# Designing a minibinder for a Streptomyces CATRA-Associated Small Protein domain-containing protein

Target sequence: MDLGEAPGSGPVDDDEWSQLRATAVAVMSELKLRELSAQRWSSAAGVLGRLADATASADLAVMTAVIDDLRLLTVIRVKHVDKQPAPREVQERLDVLIASLNARGREPRAAAGPPGGG

Starting binder: SMNSVTSAEMDYLERERRRAQRAGNQSLTVAIEVLIEAAEIVNASDEEDDLEDVLSALQLLEPILIRKGFFEFLPLLRRIMRVVRRKLRRARAQ

A model of the two together, with the target as the first chain:
């Protein structure tokens, strides 16, 4: 009778996914503040596309790989290269992804958000 | 030297970075660039804050190298961490 605990909840999977979402938000928030080379911003744009795909599919393994790629881009502050803040399109992509992950990572955030029209 | 990353180690990292770049391995290219940057900071600075930042970065990098299978760089990463820890002990004793 109590063998099928899979339906309705996967607390280990939900906990891991929740931790990955929080980590992704933290890494992207730091990335927004960084100055990187143009080449690293180009790499970041590609990685952010993969992060969006991983979020949509809720793929733990892909999200882990994407987070690692983002961390690599920001691990050490670069002092002596041609560096610049995020290009506008990357900044906008970061804002959208952070907002999306925050909404999904805080279930039930849509239910907790009061109807503003009310 | 126990107090620096050597020229031979830096030359090795630069060669491996170029090889990774030619092979199109972007994750490895960036990982090696991080190691090079860490080594440059360690060689150039005795400041506690700089050394703490580098150590934190290397501690973050180590599990990433393992997950991505870049095992051949672990010995050098760990050697750089030993250099950083030695320099940190000196900076904190001042």

All structures and binding outcomes here are computed predictions, not measurements.

## 1. p.Ala31Met/p.Val34Tyr

Binder Ala31 grazes target Leu72, while binder Val34 packs against target Val75 and Ile76. How does this variant bind compared with the reference, the best design so far?

Result: It is predicted to bind far more weakly, and no reliable pose emerges. The larger side chains may crowd this hydrophobic patch, though either could be responsible.

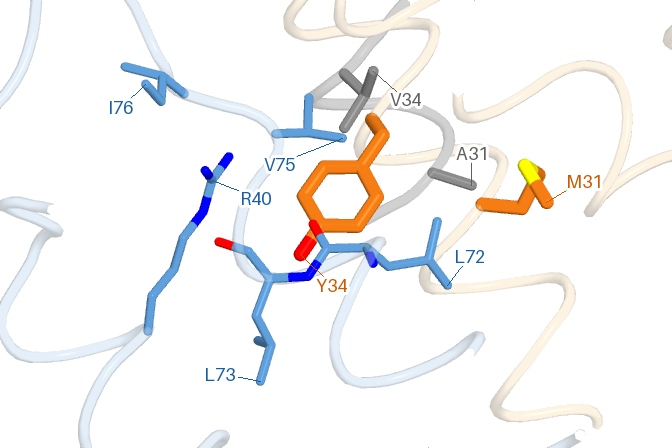
Binder p.Ala31Met/p.Val34Tyr near target Leu72, Val75 and Ile76, with old side chains gray, new ones orange and target residues blue. These views use one predicted model apiece and draw its polar contacts as dashes; the text counts only contacts that most of the models share.

## 2. p.Gln26Lys/p.Arg67Gln

Binder Gln26 brushes target Ser43. Binder Arg67 forms a salt bridge with target Asp68 but lies near the like-charged target Arg71. Do these replacements make a better binder?

Result: No, a much worse one in the prediction, with no dependable placement. Glutamine cannot form the salt bridge, which may matter, but the lysine could also contribute.

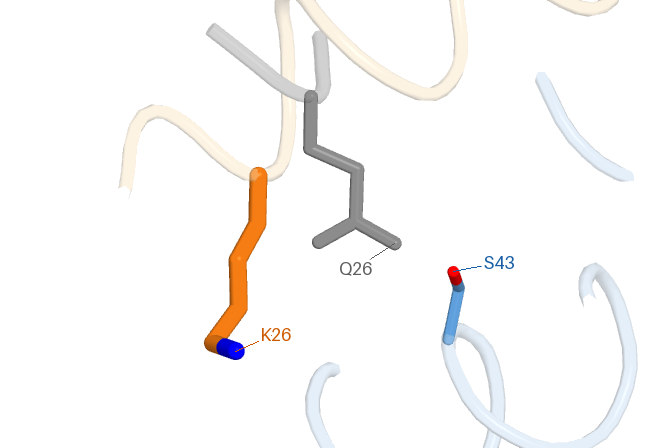
Binder p.Gln26Lys near target Ser43.

## 3. p.Gln26Asp

Suppose aspartate alone replaces binder Gln26, which only skims target Ser43. Would that be an upgrade?

Result: No, the prediction is more of a wash, so the reference stays. Asp26 makes no lasting target contact, suggesting that the glutamine's light touch adds little.

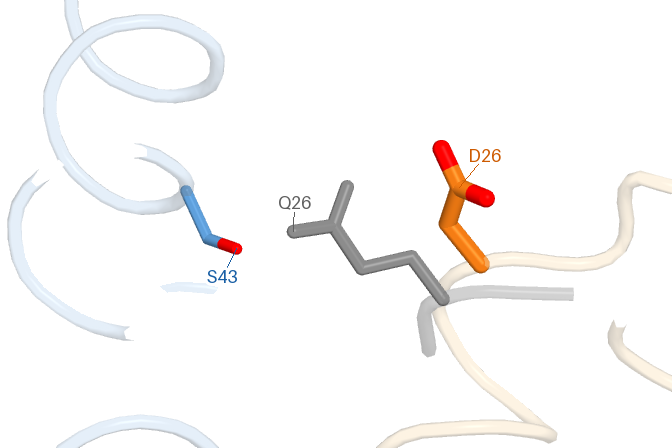
Binder p.Gln26Asp near target Ser43.

## 4. p.Ser27His

Binder Ser27 hydrogen-bonds to target Asp69. True or false: histidine here would outperform the reference.

Result: False, it is expected to underperform. His27 keeps the hydrogen bond and packs against target Asp69, but binder Glu37 loses its salt bridge to target Arg40, and binder Ala57 leaves target Val75. The ring may nudge the binder out of position.

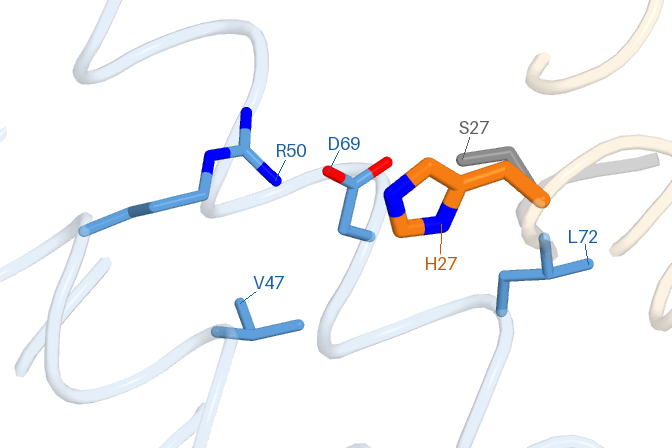
Binder p.Ser27His near target Arg50, Asp69 and Leu72.

## 5. p.Val34Ile/p.Arg67Trp

Binder Val34 rests on target Val75 and Ile76, and binder Arg67 pairs with target Asp68. Will this variant engage the target more strongly?

Result: No, much less strongly, as modelled. Ile34 additionally reaches target Leu72, and Trp67 lies against target Thr64 and Asp68. Other contacts form too, but the salt bridges to target Asp68 and Lys79 disappear. Those charge pairs may be worth more than the added packing.

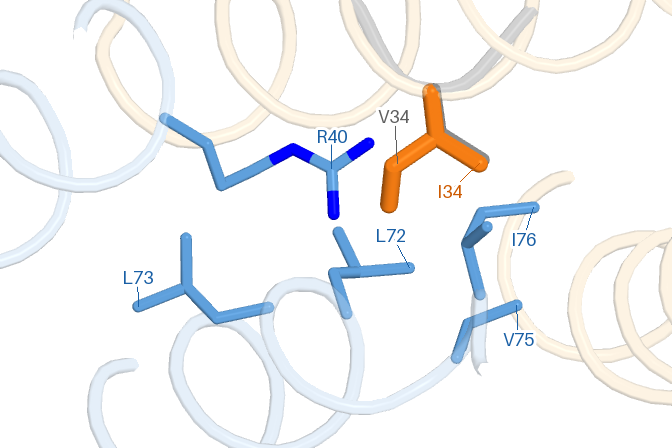
Binder p.Val34Ile near target Leu72, Val75 and Ile76, with the old binder laid onto the new pose.

## 6. p.Ile41Leu

Binder Ile41 makes glancing contact with target Ile76. Does binding drop with leucine there?

Result: No, predicted binding holds about steady, and the reference is unchanged. Leu41 grazes target Val78 instead. The two residues match in size and hydrophobicity, which probably explains the tie.

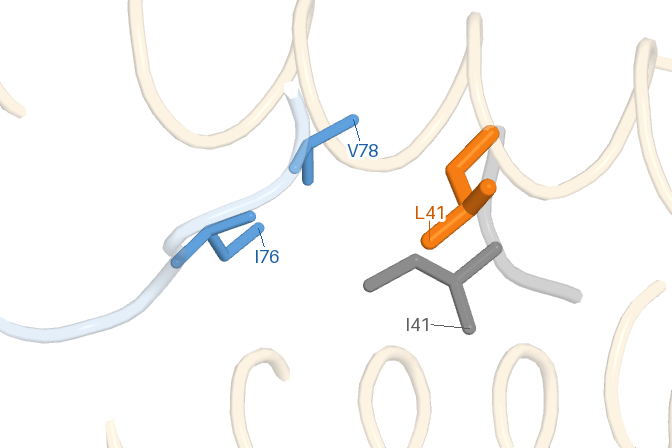
Binder p.Ile41Leu near target Ile76 and Val78.

## 7. p.Ala57Lys/p.Lys68Glu

Binder Ala57 sits against target Val75 and Ile76, and binder Lys68 forms a salt bridge with target Asp69. How does the variant compare with the reference?

Result: Computed binding is weaker, and the pose shifts. Lys57 keeps only target Ile76, while Glu68 has no stable partner. Both plausibly hurt, since one brings charge to a hydrophobic patch and the other puts an acid near target aspartates.

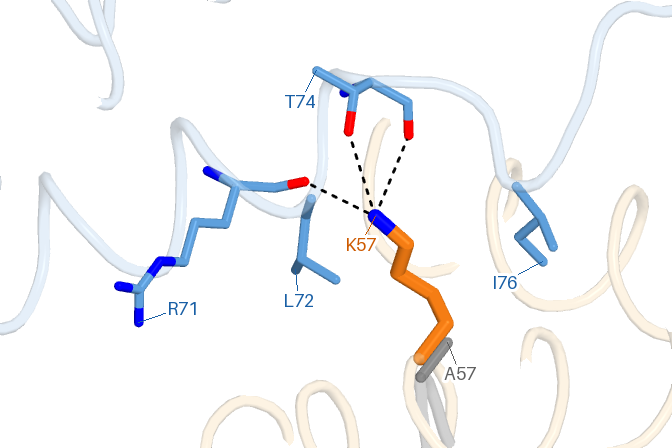
Binder p.Ala57Lys near target Leu72 and Ile76, with the old binder laid onto the new pose.

## 8. p.Met10Leu/p.Gln26Asn

Binder Met10 has no regular target contact, and binder Gln26 just reaches target Ser43. Does this pair improve the binder?

Result: Yes, the prediction is better, and this variant becomes the reference. Neither Leu10 nor Asn26 touches the target consistently, so their contacts do not explain the gain, and neither can be credited alone.

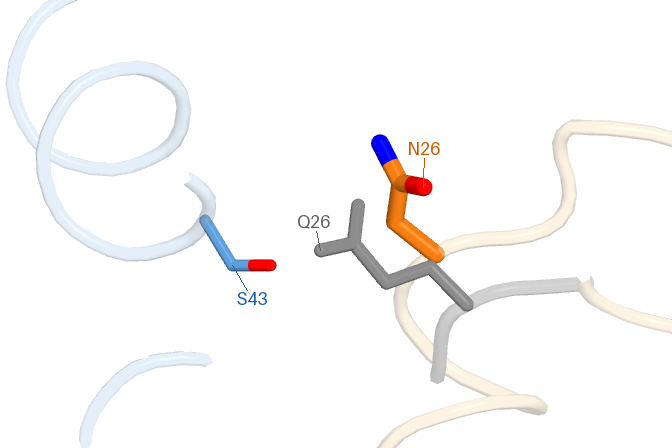
Binder p.Gln26Asn near target Ser43.

## 9. p.Ile41Thr/p.Ser56Asp

In the new reference, binder Ile41 packs against target Val78, while binder Ser56 has no steady partner. Would swapping in threonine and aspartate be an upgrade?

Result: No, a predicted downgrade. Thr41 still meets target Val78 and Asp56 finds no partner, while binder Ala57 loses target Ile76. The smaller, more polar threonine may suit valine less well.

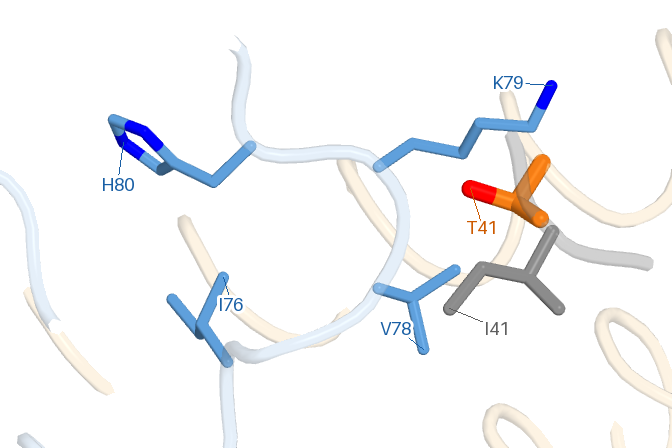
Binder p.Ile41Thr near target Ile76, Val78 and His80.

## 10. p.Met2Asp/p.Ile41Thr

Binder Met2, in a loop, makes no sustained target contact, whereas binder Ile41 leans on target Val78. True or false: this variant would beat the reference.

Result: False, it falls short in the prediction. Neither new residue holds a target contact, and binder Val30 and Ala57 also lose hydrophobic packing. Position 41 is the likelier cause, being at the interface.

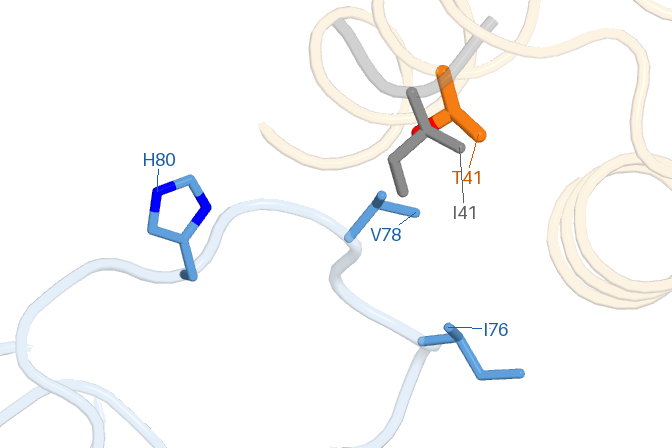
Binder p.Ile41Thr beside target Ile76, Val78 and His80.

## 11. p.Val34Trp/p.Lys68Trp

Binder Val34 contacts target Val75 and Ile76, and binder Lys68 pairs with target Asp69. Will two tryptophans strengthen the engagement?

Result: No, it is expected to be far weaker, and the binder cannot be placed with confidence. One or both rings may be too bulky for these sites.

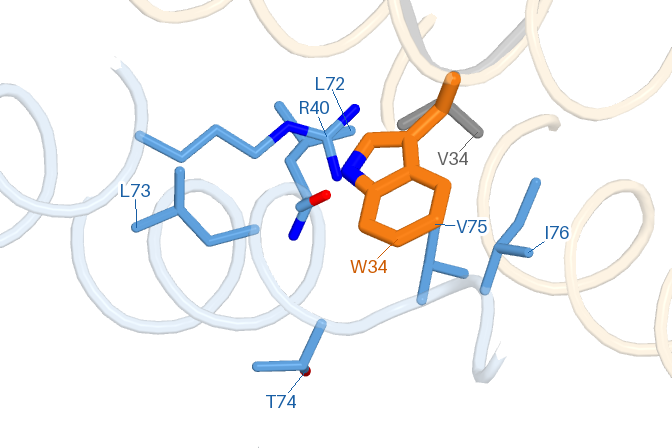
Binder p.Val34Trp near target Leu72, Val75 and Ile76, with the variant laid onto the earlier design's pose.

## 12. p.Ile41Thr

Here the only replacement is at binder Ile41, which packs against target Val78. Does binding drop?

Result: Yes, modelled binding drops. Thr41 makes no steady target contact. This replacement is enough to hurt by itself, probably by removing hydrophobic surface, and could account for variants 9 and 10.

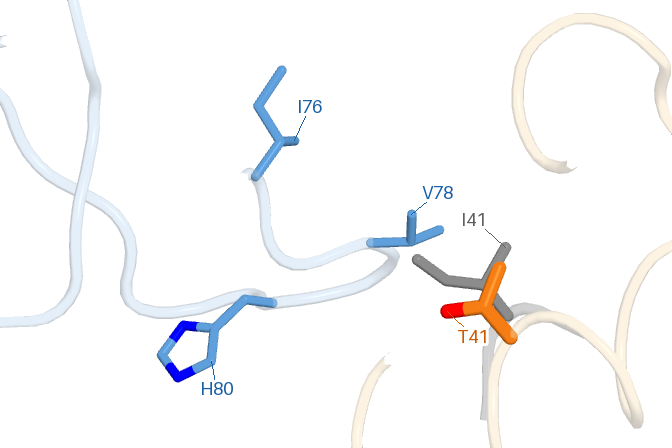
Binder p.Ile41Thr with target Ile76, Val78 and His80.

## 13. p.Ser27Pro/p.Asp50Phe

Binder Ser27 hydrogen-bonds to target Asp69, and binder Asp50 forms a salt bridge with target Lys79. How does this variant bind relative to the reference?

Result: Far more weakly, by prediction. Pro27 merely grazes target Asp69 and Leu72, and Phe50 only brushes target Val78. Binder Val30, Val34 and Ala57 each lose a hydrophobic contact. Neither new side chain can supply the old polar interaction, a likely cost.

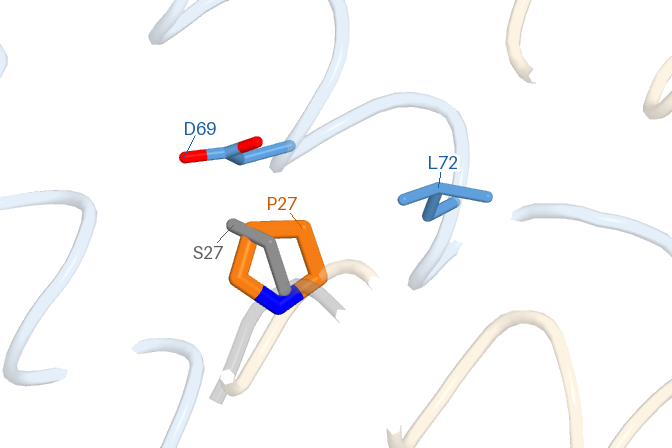
Binder p.Ser27Pro near target Asp69 and Leu72.

## 14. p.Ala57Leu/p.Lys68Arg

Binder Ala57 nestles against target Val75 and Ile76, and binder Lys68 pairs with target Asp69. Do these replacements make a better binder?

Result: No, the computed outcome is much worse. Leu57 keeps both neighbors, and Arg68 forms salt bridges with target Asp68 and Asp69 plus a hydrogen bond to the backbone of target Ala65. Yet binder Val34 loses target Val75 and Ile76. The larger leucine may prop the surfaces apart, though its effect is not isolated.

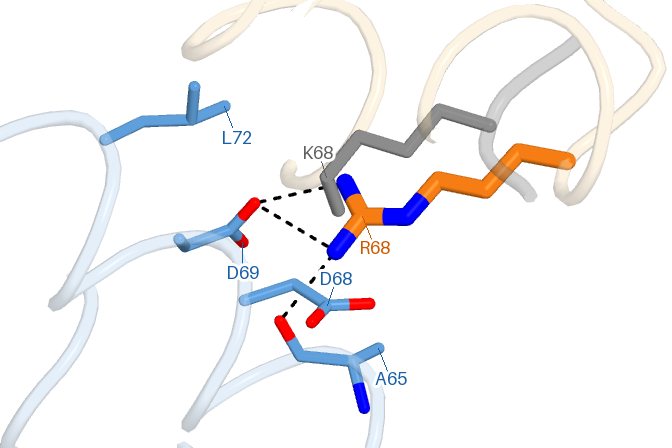
Binder p.Lys68Arg near target Ala65, Asp68 and Asp69.

## 15. p.Val30Thr/p.Val34Phe

Binder Val30 packs against target Leu72 and Leu73, and binder Val34 against target Val75 and Ile76. Would this double swap be an upgrade?

Result: No, a large predicted downgrade. Phe34 keeps its partners, but Thr30 retains only target Leu72, and binder Ile41 loses target Val78. Added polarity at 30, added bulk at 34, or both may spoil the fit.

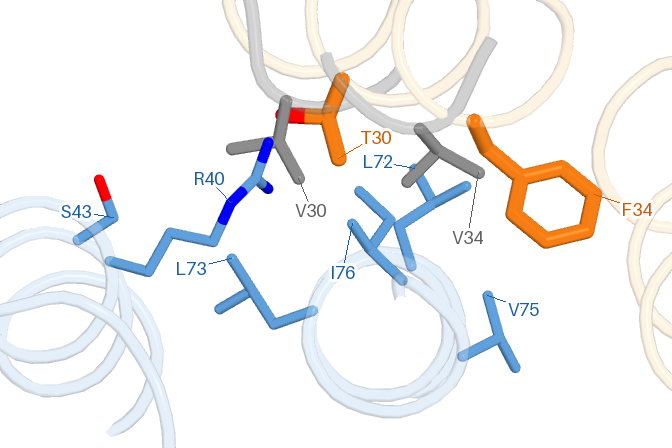
Binder p.Val30Thr/p.Val34Phe near target Leu72, Leu73, Val75 and Ile76.

## 16. p.Glu37Tyr

Binder Glu37 forms a salt bridge with target Arg40. True or false: tyrosine here would outperform the reference.

Result: False, it is predicted to do worse. Tyr37 packs against target Arg77 and hydrogen-bonds to its backbone, but the salt bridge goes, as does the contact between binder Ile41 and target Val78. This basic region seems to prefer an acid.

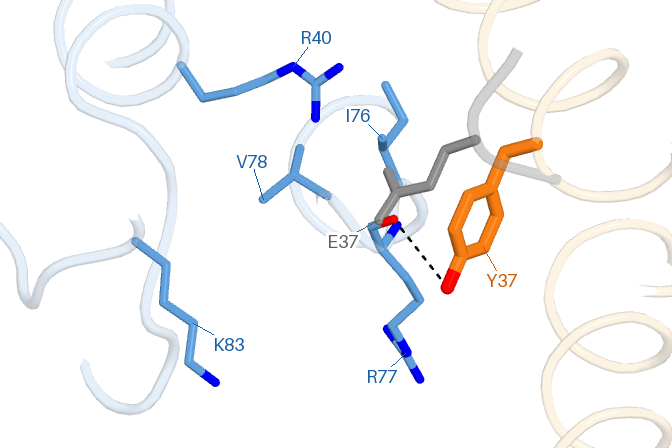
Binder p.Glu37Tyr near target Arg40, Arg77 and Lys83.

## 17. p.Lys68His

Binder Lys68 makes a salt bridge with target Asp69. Will histidine let the binder engage more strongly?

Result: Yes, far more strongly in the prediction, and this variant becomes the reference. His68 gives up the salt bridge and packs against target Asp68. Elsewhere, binder Asn26 now meets target Gly46 and Arg50, and binder Glu33 hydrogen-bonds to target Ser43. The compact ring may let the binder seat better.

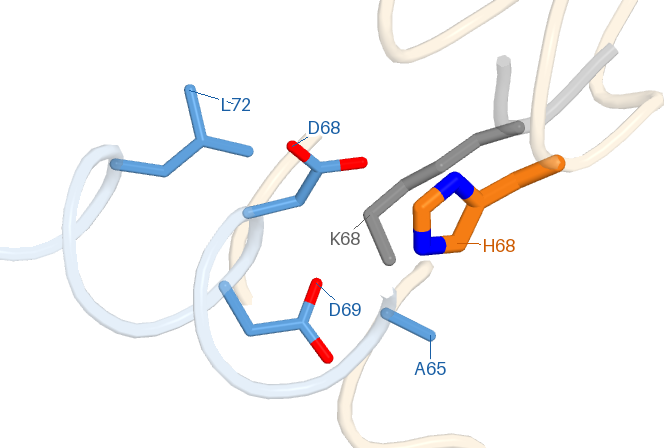
Binder p.Lys68His near target Ala65, Asp68 and Asp69.

## 18. p.Ile41Thr

With histidine at binder position 68, binder Ile41 packs against both target Val78 and His80. Does binding drop with threonine in this setting?

Result: Yes, predicted binding drops sharply. Thr41 holds neither partner, binder Glu33 loses target Ser43, and binder Val34 loses target Val75. Contacts gained elsewhere do not compensate. Isoleucine probably matters more now that it has two partners.

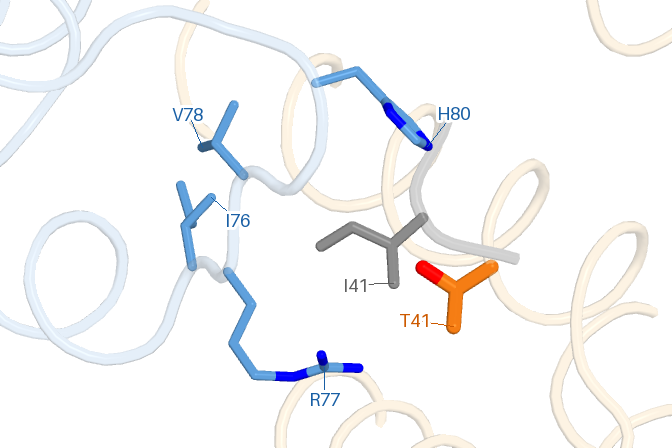
Binder p.Ile41Thr near target Ile76, Val78 and His80.

## What this target wants from a binder

The best design overall is variant 17, carrying p.Met10Leu/p.Gln26Asn/p.Lys68His. It is predicted to bind far better than the starting binder, with a confidently modelled interface.

Final binder: SMNSVTSAELDYLERERRRAQRAGNNSLTVAIEVLIEAAEIVNASDEEDDLEDVLSALQLLEPILIRHGFFEFLPLLRRIMRVVRRKLRRARAQ

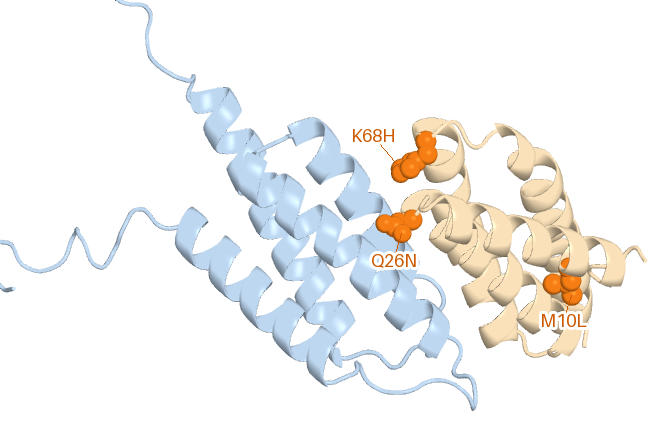
The final complex, with the target pale blue, the binder pale orange and side chains that differ from the start as orange spheres.

The predictions favor a compact hydrophobic center. Binder Val30, Val34, Ala57, Leu60, Leu61 and Ile64 together cover target Leu72, Leu73, Val75 and Ile76. Binder position 41 needs a hydrophobic side chain against target Val78 and His80: isoleucine serves, and leucine tied with it in the starting design.

Around that center, they favor matched polar groups: a small hydrogen-bond donor at binder 27 for target Asp69, glutamates at binder 33 and 37 for target Arg40, and arginine at binder 67 for target Asp68. Histidine is preferred to lysine at binder 68. Binder Arg17 also hydrogen-bonds to target Gln39, and binder Asp53 to the backbone of target Arg77 and Val78, though neither was varied.

They disfavor threonine at binder 41, histidine at 27 and tyrosine at 37. Larger residues at binder 34 and 57 also fared badly, though always alongside another replacement. Extra contacts at one position are no guarantee of better predicted binding, especially when packing is lost elsewhere.